User: A glutamate in a loop of my target, a PEGA domain-containing protein, is surrounded by side chains of a nanobody binder.

The target sequence is: MSFVTRTLAGLAIVLSTSAAVVACRPAAEPRTVSMRMVGSPANASVTIDDIFVGRLDIVAARGVALPVGTHRVSVEAPGYLPWDKIVEAKEGAGPVRLEVRLVATPD

The starting nanobody is: QVQLVESGGALVQPGGSLRLSCAASGFISSATFDSWYRQAPGKEREWVAAIFSVLSRTSYEDSVKGRFTISRDDARNTVYLQMNSLKPEDTAVYYCARRDFLGVDGERYWGQGTQVTVSS

Folding the sequences together gives this model.
């Protein structure tokens, strides 16, 4: 008399409990990415998110510590067409580099 | 010469409220990033809240969200921290800090601090 053993292959749900949830609490000041500008004219006004940050020559010499996120960069000078750009500052993507050469207003 | 001067620290009971002020004086820049930090006895200084100027971009450390509000009065060149529902764990010296957007290494200015004590 032989036993017919039928083992059902049950799905073994491996319950791995991990404390990984504890590791996801950043408690730091918002991070920044460097932005470097070059261009002309030197006396152009640079504005980021509607805030005047300085003349183009000073911003070019010093750079900007740009908070992570989306920003609008504007450059204006009398006698020139305005320039603006949407810039994305992403941690780990390297510095943001902008070349700005304003175009004179047509006569 | 830039100075940051905190004020408004006091002894309060748990559940109480305080408003801290950070008055900036001297000329440096029109573009700044302002923060509050705090340091409890025997602990490292920790970040509490930050505000990026006119766009009202604010951020908070998790344990103060919903209780603390950072704001800025540009006309007075003053940053505020409204603290509600205060807990004994909020006891610390509170410092304001200001960063200039100009400079990839960012010049940072600190105040002298104001003591907040939450105790029965």
């Amino acid at each position: 008399m032989s036993f017919v053993t039928r083992t059902l292959a049950g799905l073994a749900i491996v319950l791995s409990t991990s404390a990984a949830v504890v590791a996801c609490r950043p408690a730091a000041e918002p991070r920044t990415v460097s932005m470097r500008m070059v261009g002309s004219p030197a006396n152009a006004s640079v504005t980021i998110d509607d805030i005047f940050v300085g003349r183009l020559d000073i911003v070019a010499a010093r750079g900007v510590a740009l908070p992570v996120g989306t920003h609008r960069v504007s450059v204006e000078a009398p006698g020139y067409l305005p320039w603006d750009k949407i810039v994305e500052a992403k941690e780990g993507a390297g510095p943001v580099r902008l070349e700005v050469r304003l175009v004179a207003t047509p006569d | 010469q830039v100075q940051l001067v905190e004020s408004g620290g006091a002894l309060v009971q748990p559940g109480g409220s305080l408003r801290l002020s950070c008055a900036a004086s001297g000329f440096i820049s029109s573009a700044t990033f302002d923060s509050w930090y705090r340091q409890a006895p025997g602990k490292e200084r920790e970040w509490v809240a930050a505000i990026f100027s006119v766009l009202s971009r604010t951020s908070y450390e998790d344990s103060v969200k919903g209780r603390f509000t950072i704001s800025r009065d540009d006309a007075r060149n003053t940053v505020y921290l409204q603290m509600n529902s205060l807990k004994p764990e909020d006891t610390a010296v509170y410092y304001c800090a200001r960063r200039d957007f100009l400079g990839v290494d960012g010049e940072r200015y600190w105040g002298q601090g104001t003591q907040v004590t939450v105790s029965s």

How do they meet?

Expert: That glutamate is target E29, which contacts binder F33, S35, Y37, W47 and R108, numbering each chain sequentially. Elsewhere, the binder's CDR2 lies near target D49, I51 and P67, and its CDR3 backbone pairs with target R62, G63 and A65. All structures and binding effects here are computational predictions, not experimental measurements. Each variant is compared with the parent sequence, the best design so far.

User: Tag the S53T variant as better, worse or a tie.

Expert: A predicted tie, so the parent sequence stays. Serine and threonine at this CDR2 position both only graze target I51, and the added methyl apparently contributes little.

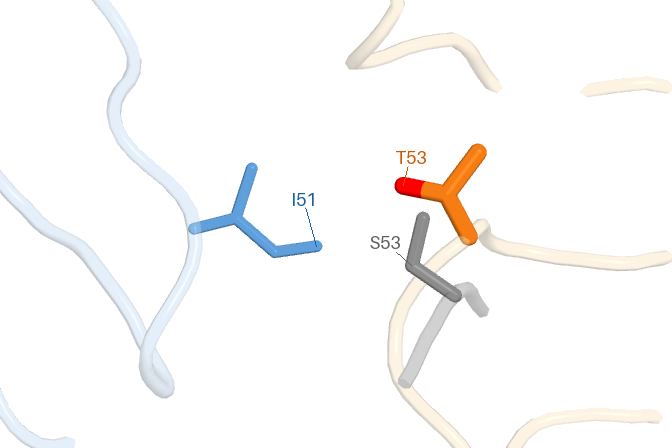
S53T beside target I51, with the old side chain gray, the new one orange and target residues blue. Each close-up shows one of several predicted models, with close polar atoms joined by dashes; some don't hold up in repeat predictions, and the text doesn't count them.

User: True or false: S30R/A31L/S35Y/L102I changes binding very little.

Expert: False; predicted binding improves greatly, and this becomes the parent sequence. In CDR1, L31 packs against target V53, where alanine only brushed target I51 and F52. Y35 trades serine's hydrogen bond to target E29 for packing, and R30 makes no lasting contact. In CDR3, I102 keeps the backbone bond to target R62 and shifts its packing from target V59 to R62. Larger side chains filling space may explain the gain, but this variant isolates no substitution.

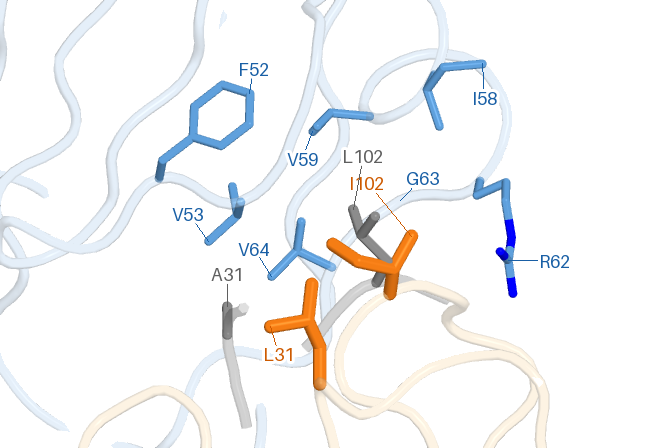
L102I and A31L near target V53, V59 and R62.

User: Describe the consequence of V104N/R108K.

Expert: None, as modelled. In CDR3, K108 preserves arginine's salt bridge to target E29. N104 loses valine's packing on target S34, G63 and V64 and its backbone bond to R62. The contacts don't explain why that is tolerated.

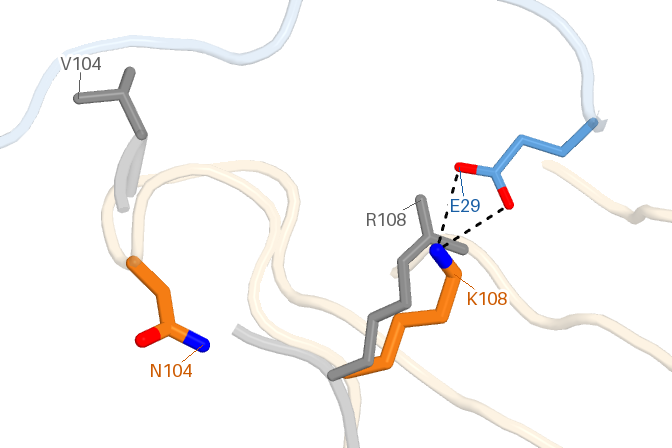
V104N/R108K with target E29, the old binder overlaid on the new pose.

User: True or false: F33K/V54I/L55G/G103D would outperform the parent sequence.

Expert: False, it is expected to underperform. In CDR1, lysine gives up most of F33's packing against target T32, A65 and P67. In CDR2, I54 and G55 only skim the surface, where their predecessors rested on target I51, D49 and P67. In CDR3, D103 keeps the backbone bond to target G63. Lost packing is a plausible cause, though no single substitution can be blamed.

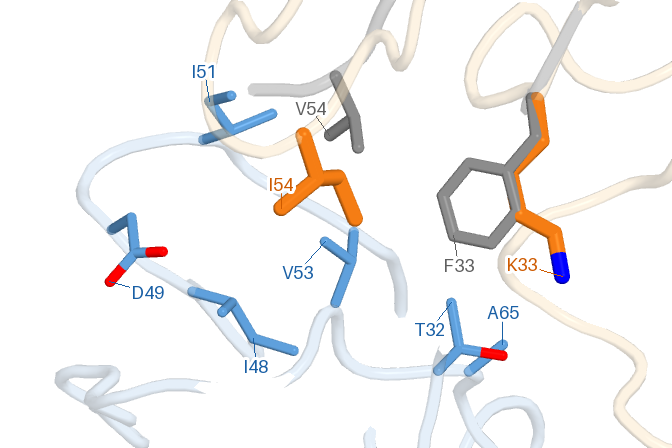
V54I and F33K near target T32, I51 and A65, the old binder overlaid on the new pose.

User: Would L55F be a step backward?

Expert: No, the prediction is more like standing still. The CDR2 phenylalanine keeps leucine's contacts with target D49 and P67 and adds I48 and H71, yet the extra contact brings no clear benefit.

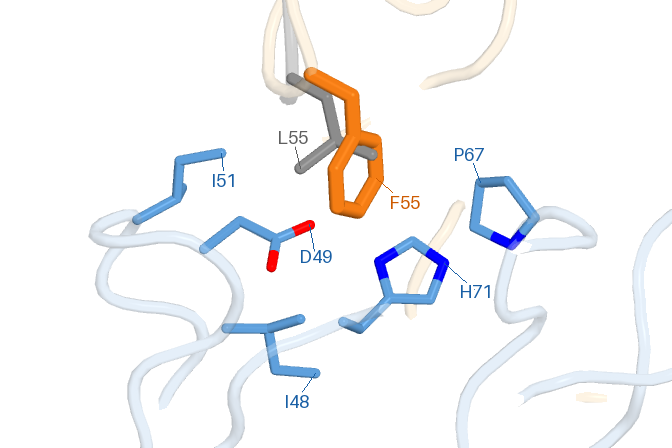
L55F among target I48, D49, P67 and H71.

User: Does R108S gain or lose affinity?

Expert: It loses a great deal of predicted affinity. Serine is too short and uncharged to replace arginine's salt bridge with target E29. That is the likely cause, but the variant cannot be placed reliably on the target, so its contacts are unknown.

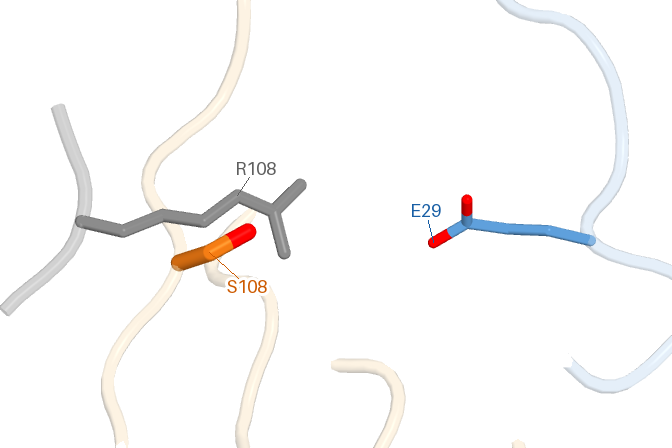
R108S with target E29.

User: Better, worse or a tie for V54F/F101G/G103E/R108Y?

Expert: Far worse, by prediction. In CDR3, G101 keeps its backbone bond to target A65 but loses the ring's packing on target I48, V53 and V64. E103 swaps the backbone bond to target G63 for a salt bridge with R62, while Y108 offers target E29 a hydrogen bond in place of a salt bridge. F54 moves from target I51 to V53 and V64. Several CDR3 losses probably add up.

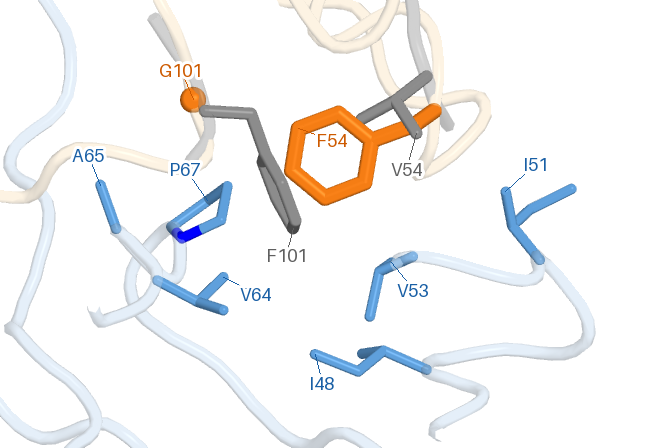
F101G and V54F near target I48, I51, V53 and V64.

User: True or false: Y35H/V54F/F101Q/V104D makes little difference.

Expert: False; computed binding deteriorates sharply. H35 still lies against target E29, F54 shifts from target I51 to I48 and P67, and Q101 leaves target I48 and V53. D104 gains a hydrogen bond to target S34 and a salt bridge with R36. Burying polar groups where hydrophobic ones sat may cost more than the new bonds repay.

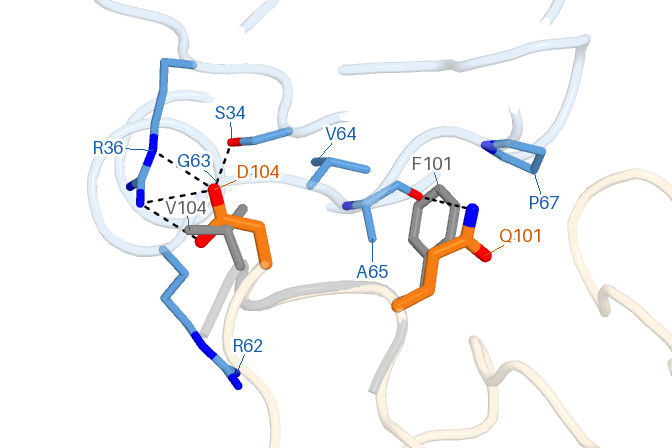
V104D and F101Q near target S34, R36, V64 and A65.

User: Sum up Y35R.

Expert: Decline, as predicted. Arginine keeps the packing on target E29, adding a salt bridge to it and a hydrogen bond to the backbone of target P30. However, binder R99 loses its hydrogen bond to target T32. With binder R108 already paired to the glutamate, another positive charge may be poorly accommodated.

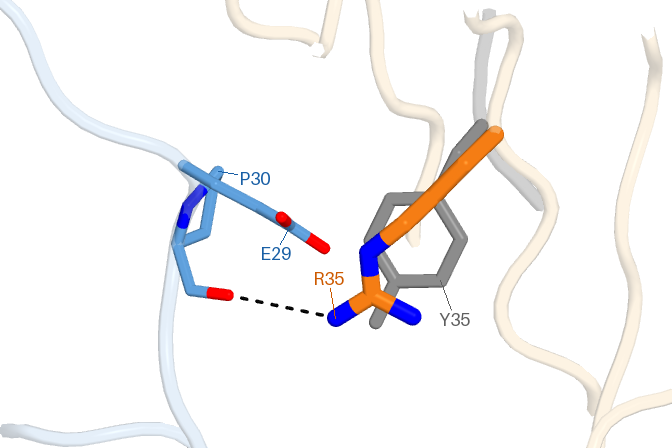
Y35R beside target E29 and P30.

User: True or false: I102W/R108H would beat the parent sequence.

Expert: False, the two are expected to tie. W102 spreads beyond target R62 onto V53, I58, V59 and V64, while H108 replaces the salt bridge to target E29 with a hydrogen bond and packing. A gain and a loss might cancel, or both substitutions might be neutral.

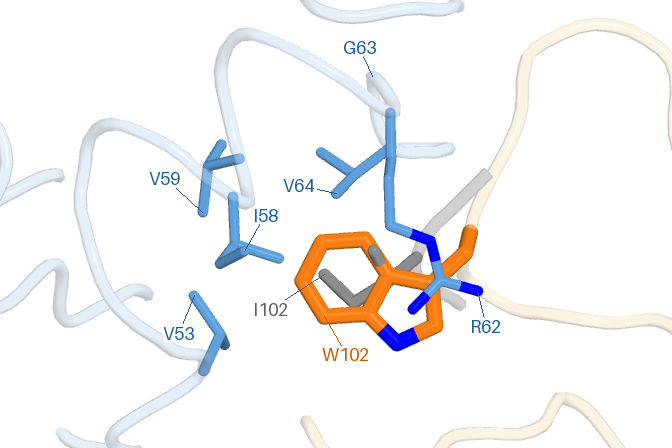
I102W against target V53, I58, V59, R62 and V64.

User: Would V104P set the binder back?

Expert: No, modelled binding holds level. Proline has no amide hydrogen to donate, and both the backbone bond to target R62 and valine's packing disappear. As with asparagine, this suggests those contacts are dispensable.

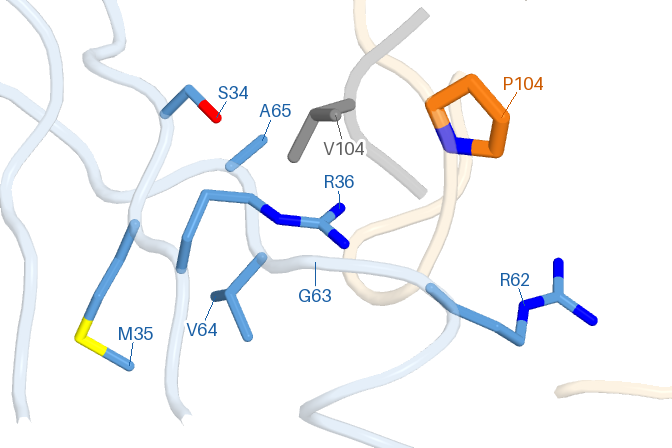
V104P near target S34, R62, G63 and V64.

User: Tell me whether L31F/R99K gains or loses affinity.

Expert: Predicted affinity falls steeply. F31 rests on target V53 as leucine did, but K99 in CDR3 loses arginine's hydrogen bond to target T32. That loss or the ring's bulk could be responsible.

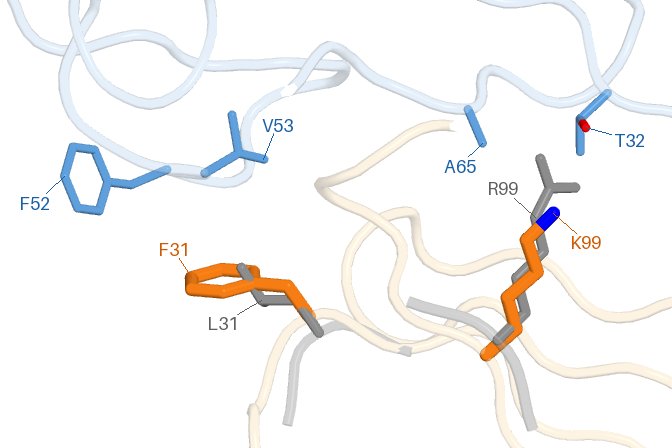
L31F/R99K near target T32 and V53.

User: How would you tag G103V: better, worse or a tie?

Expert: Much worse in the predictions. Glycine's backbone bond to target G63 goes, as does the bond from binder I102 to target R62. Since aspartate kept the G63 bond, a side chain is not necessarily excluded, but branched valine probably distorts this close pairing.

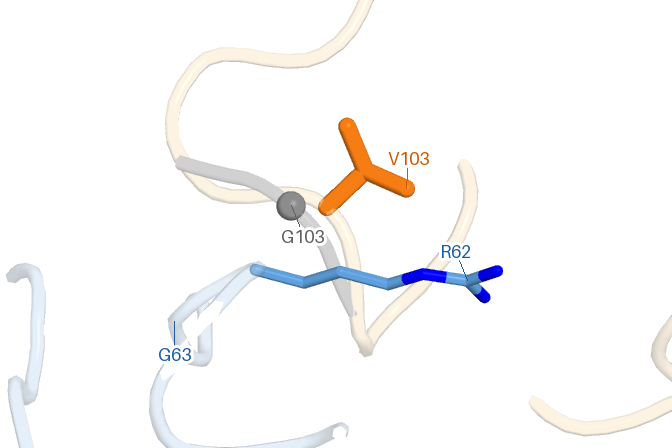
G103V beside target R62 and G63.

User: True or false: R30S/I102L leaves binding nearly unchanged.

Expert: False; predicted binding improves, making this the parent sequence. Both substitutions restore starting residues. Position 30 has no stable target contact either way, and L102 keeps isoleucine's packing and backbone bond with target R62. Binder D100 gains a salt bridge to target R62, which may help, though neither substitution can take sole credit.

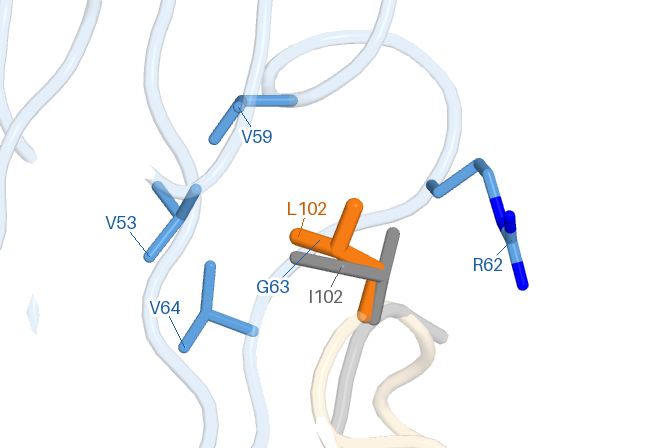
I102L near target V53, V59 and R62.

User: Give me a word for the effect of F33I.

Expert: Decline, and a large one as computed. Phenylalanine spans target T32, A65 and P67, whereas isoleucine only just reaches A65. Hydrophobicity alone seems insufficient without the ring's reach.

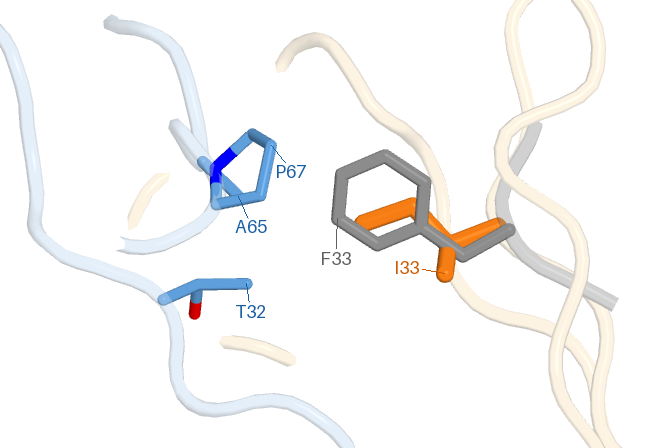
F33I among target T32, A65 and P67.

User: True or false: F101L would outperform the parent sequence.

Expert: True, it is predicted to, and it becomes the parent sequence. Leucine keeps the backbone bond to target A65 and packs against A65 and P67 instead of I48, V53 and V64. Binder L31 also gains contact with target I51, so the smaller side chain may let its neighbors settle better.

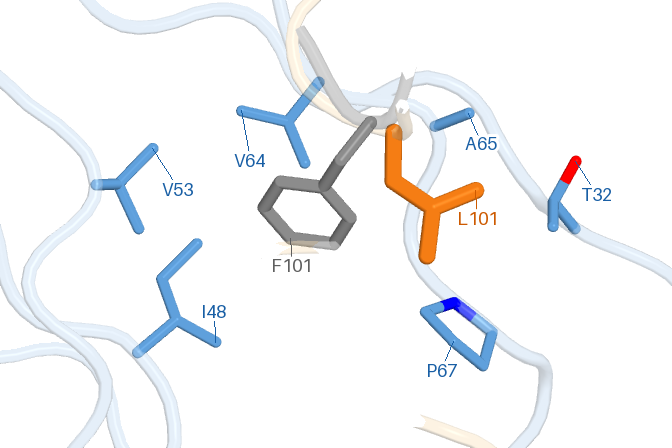
F101L near target I48, V53, A65 and P67.

User: Would Y35S be a step backward?

Expert: Yes, modelled binding worsens, so tyrosine stays. Serine hydrogen-bonds to target E29 instead of packing against it, and binder F33 leaves target T32 and P67 for E29. Tyrosine's bulk may help hold F33 in place.

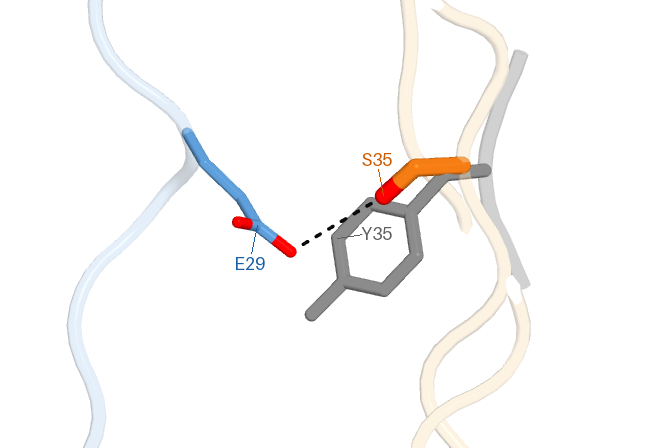
Y35S beside target E29.

User: Which design is best overall, and what does this target want?

Expert: The best carries A31L/S35Y/F101L and is predicted to bind far better than the start, with a confidently modelled interface.

Its sequence is: QVQLVESGGALVQPGGSLRLSCAASGFISSLTFDYWYRQAPGKEREWVAAIFSVLSRTSYEDSVKGRFTISRDDARNTVYLQMNSLKPEDTAVYYCARRDLLGVDGERYWGQGTQVTVSS

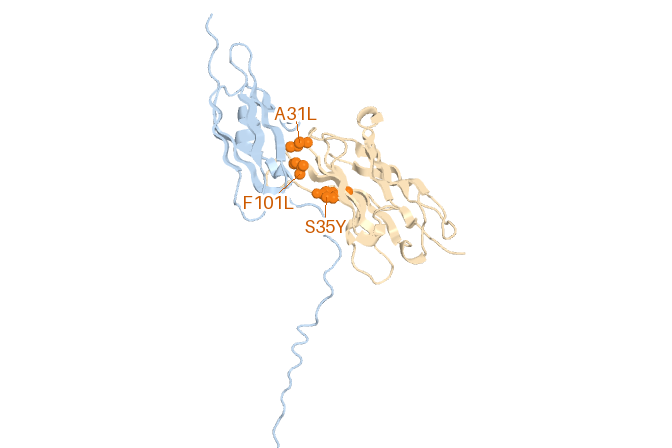
The final complex, with the target pale blue, the binder pale orange and side chains differing from the start as orange spheres.

Expert: Around target E29, the predictions favor tyrosine at binder position 35 and a long positive side chain at 108, supported by framework Y37 and W47. Lysine and histidine at 108 appear in tied variants, so arginine may not be the only option. Along the target's hydrophobic strands, they favor an aromatic ring at binder 33 and leucine at 101. Leucines at 31 and 102 and arginine at 99 also look suitable, though that evidence comes from combined substitutions. Glycine at 103 suits the backbone pairing with target G63, while binder positions 53, 55 and 104 tolerate some change.

The predictions disfavor isoleucine at 33, serine or arginine at 35, valine at 103 and serine at 108. Overall, they reward fitted packing and intact backbone pairing at binder 101 to 103 more consistently than added charge or bulk.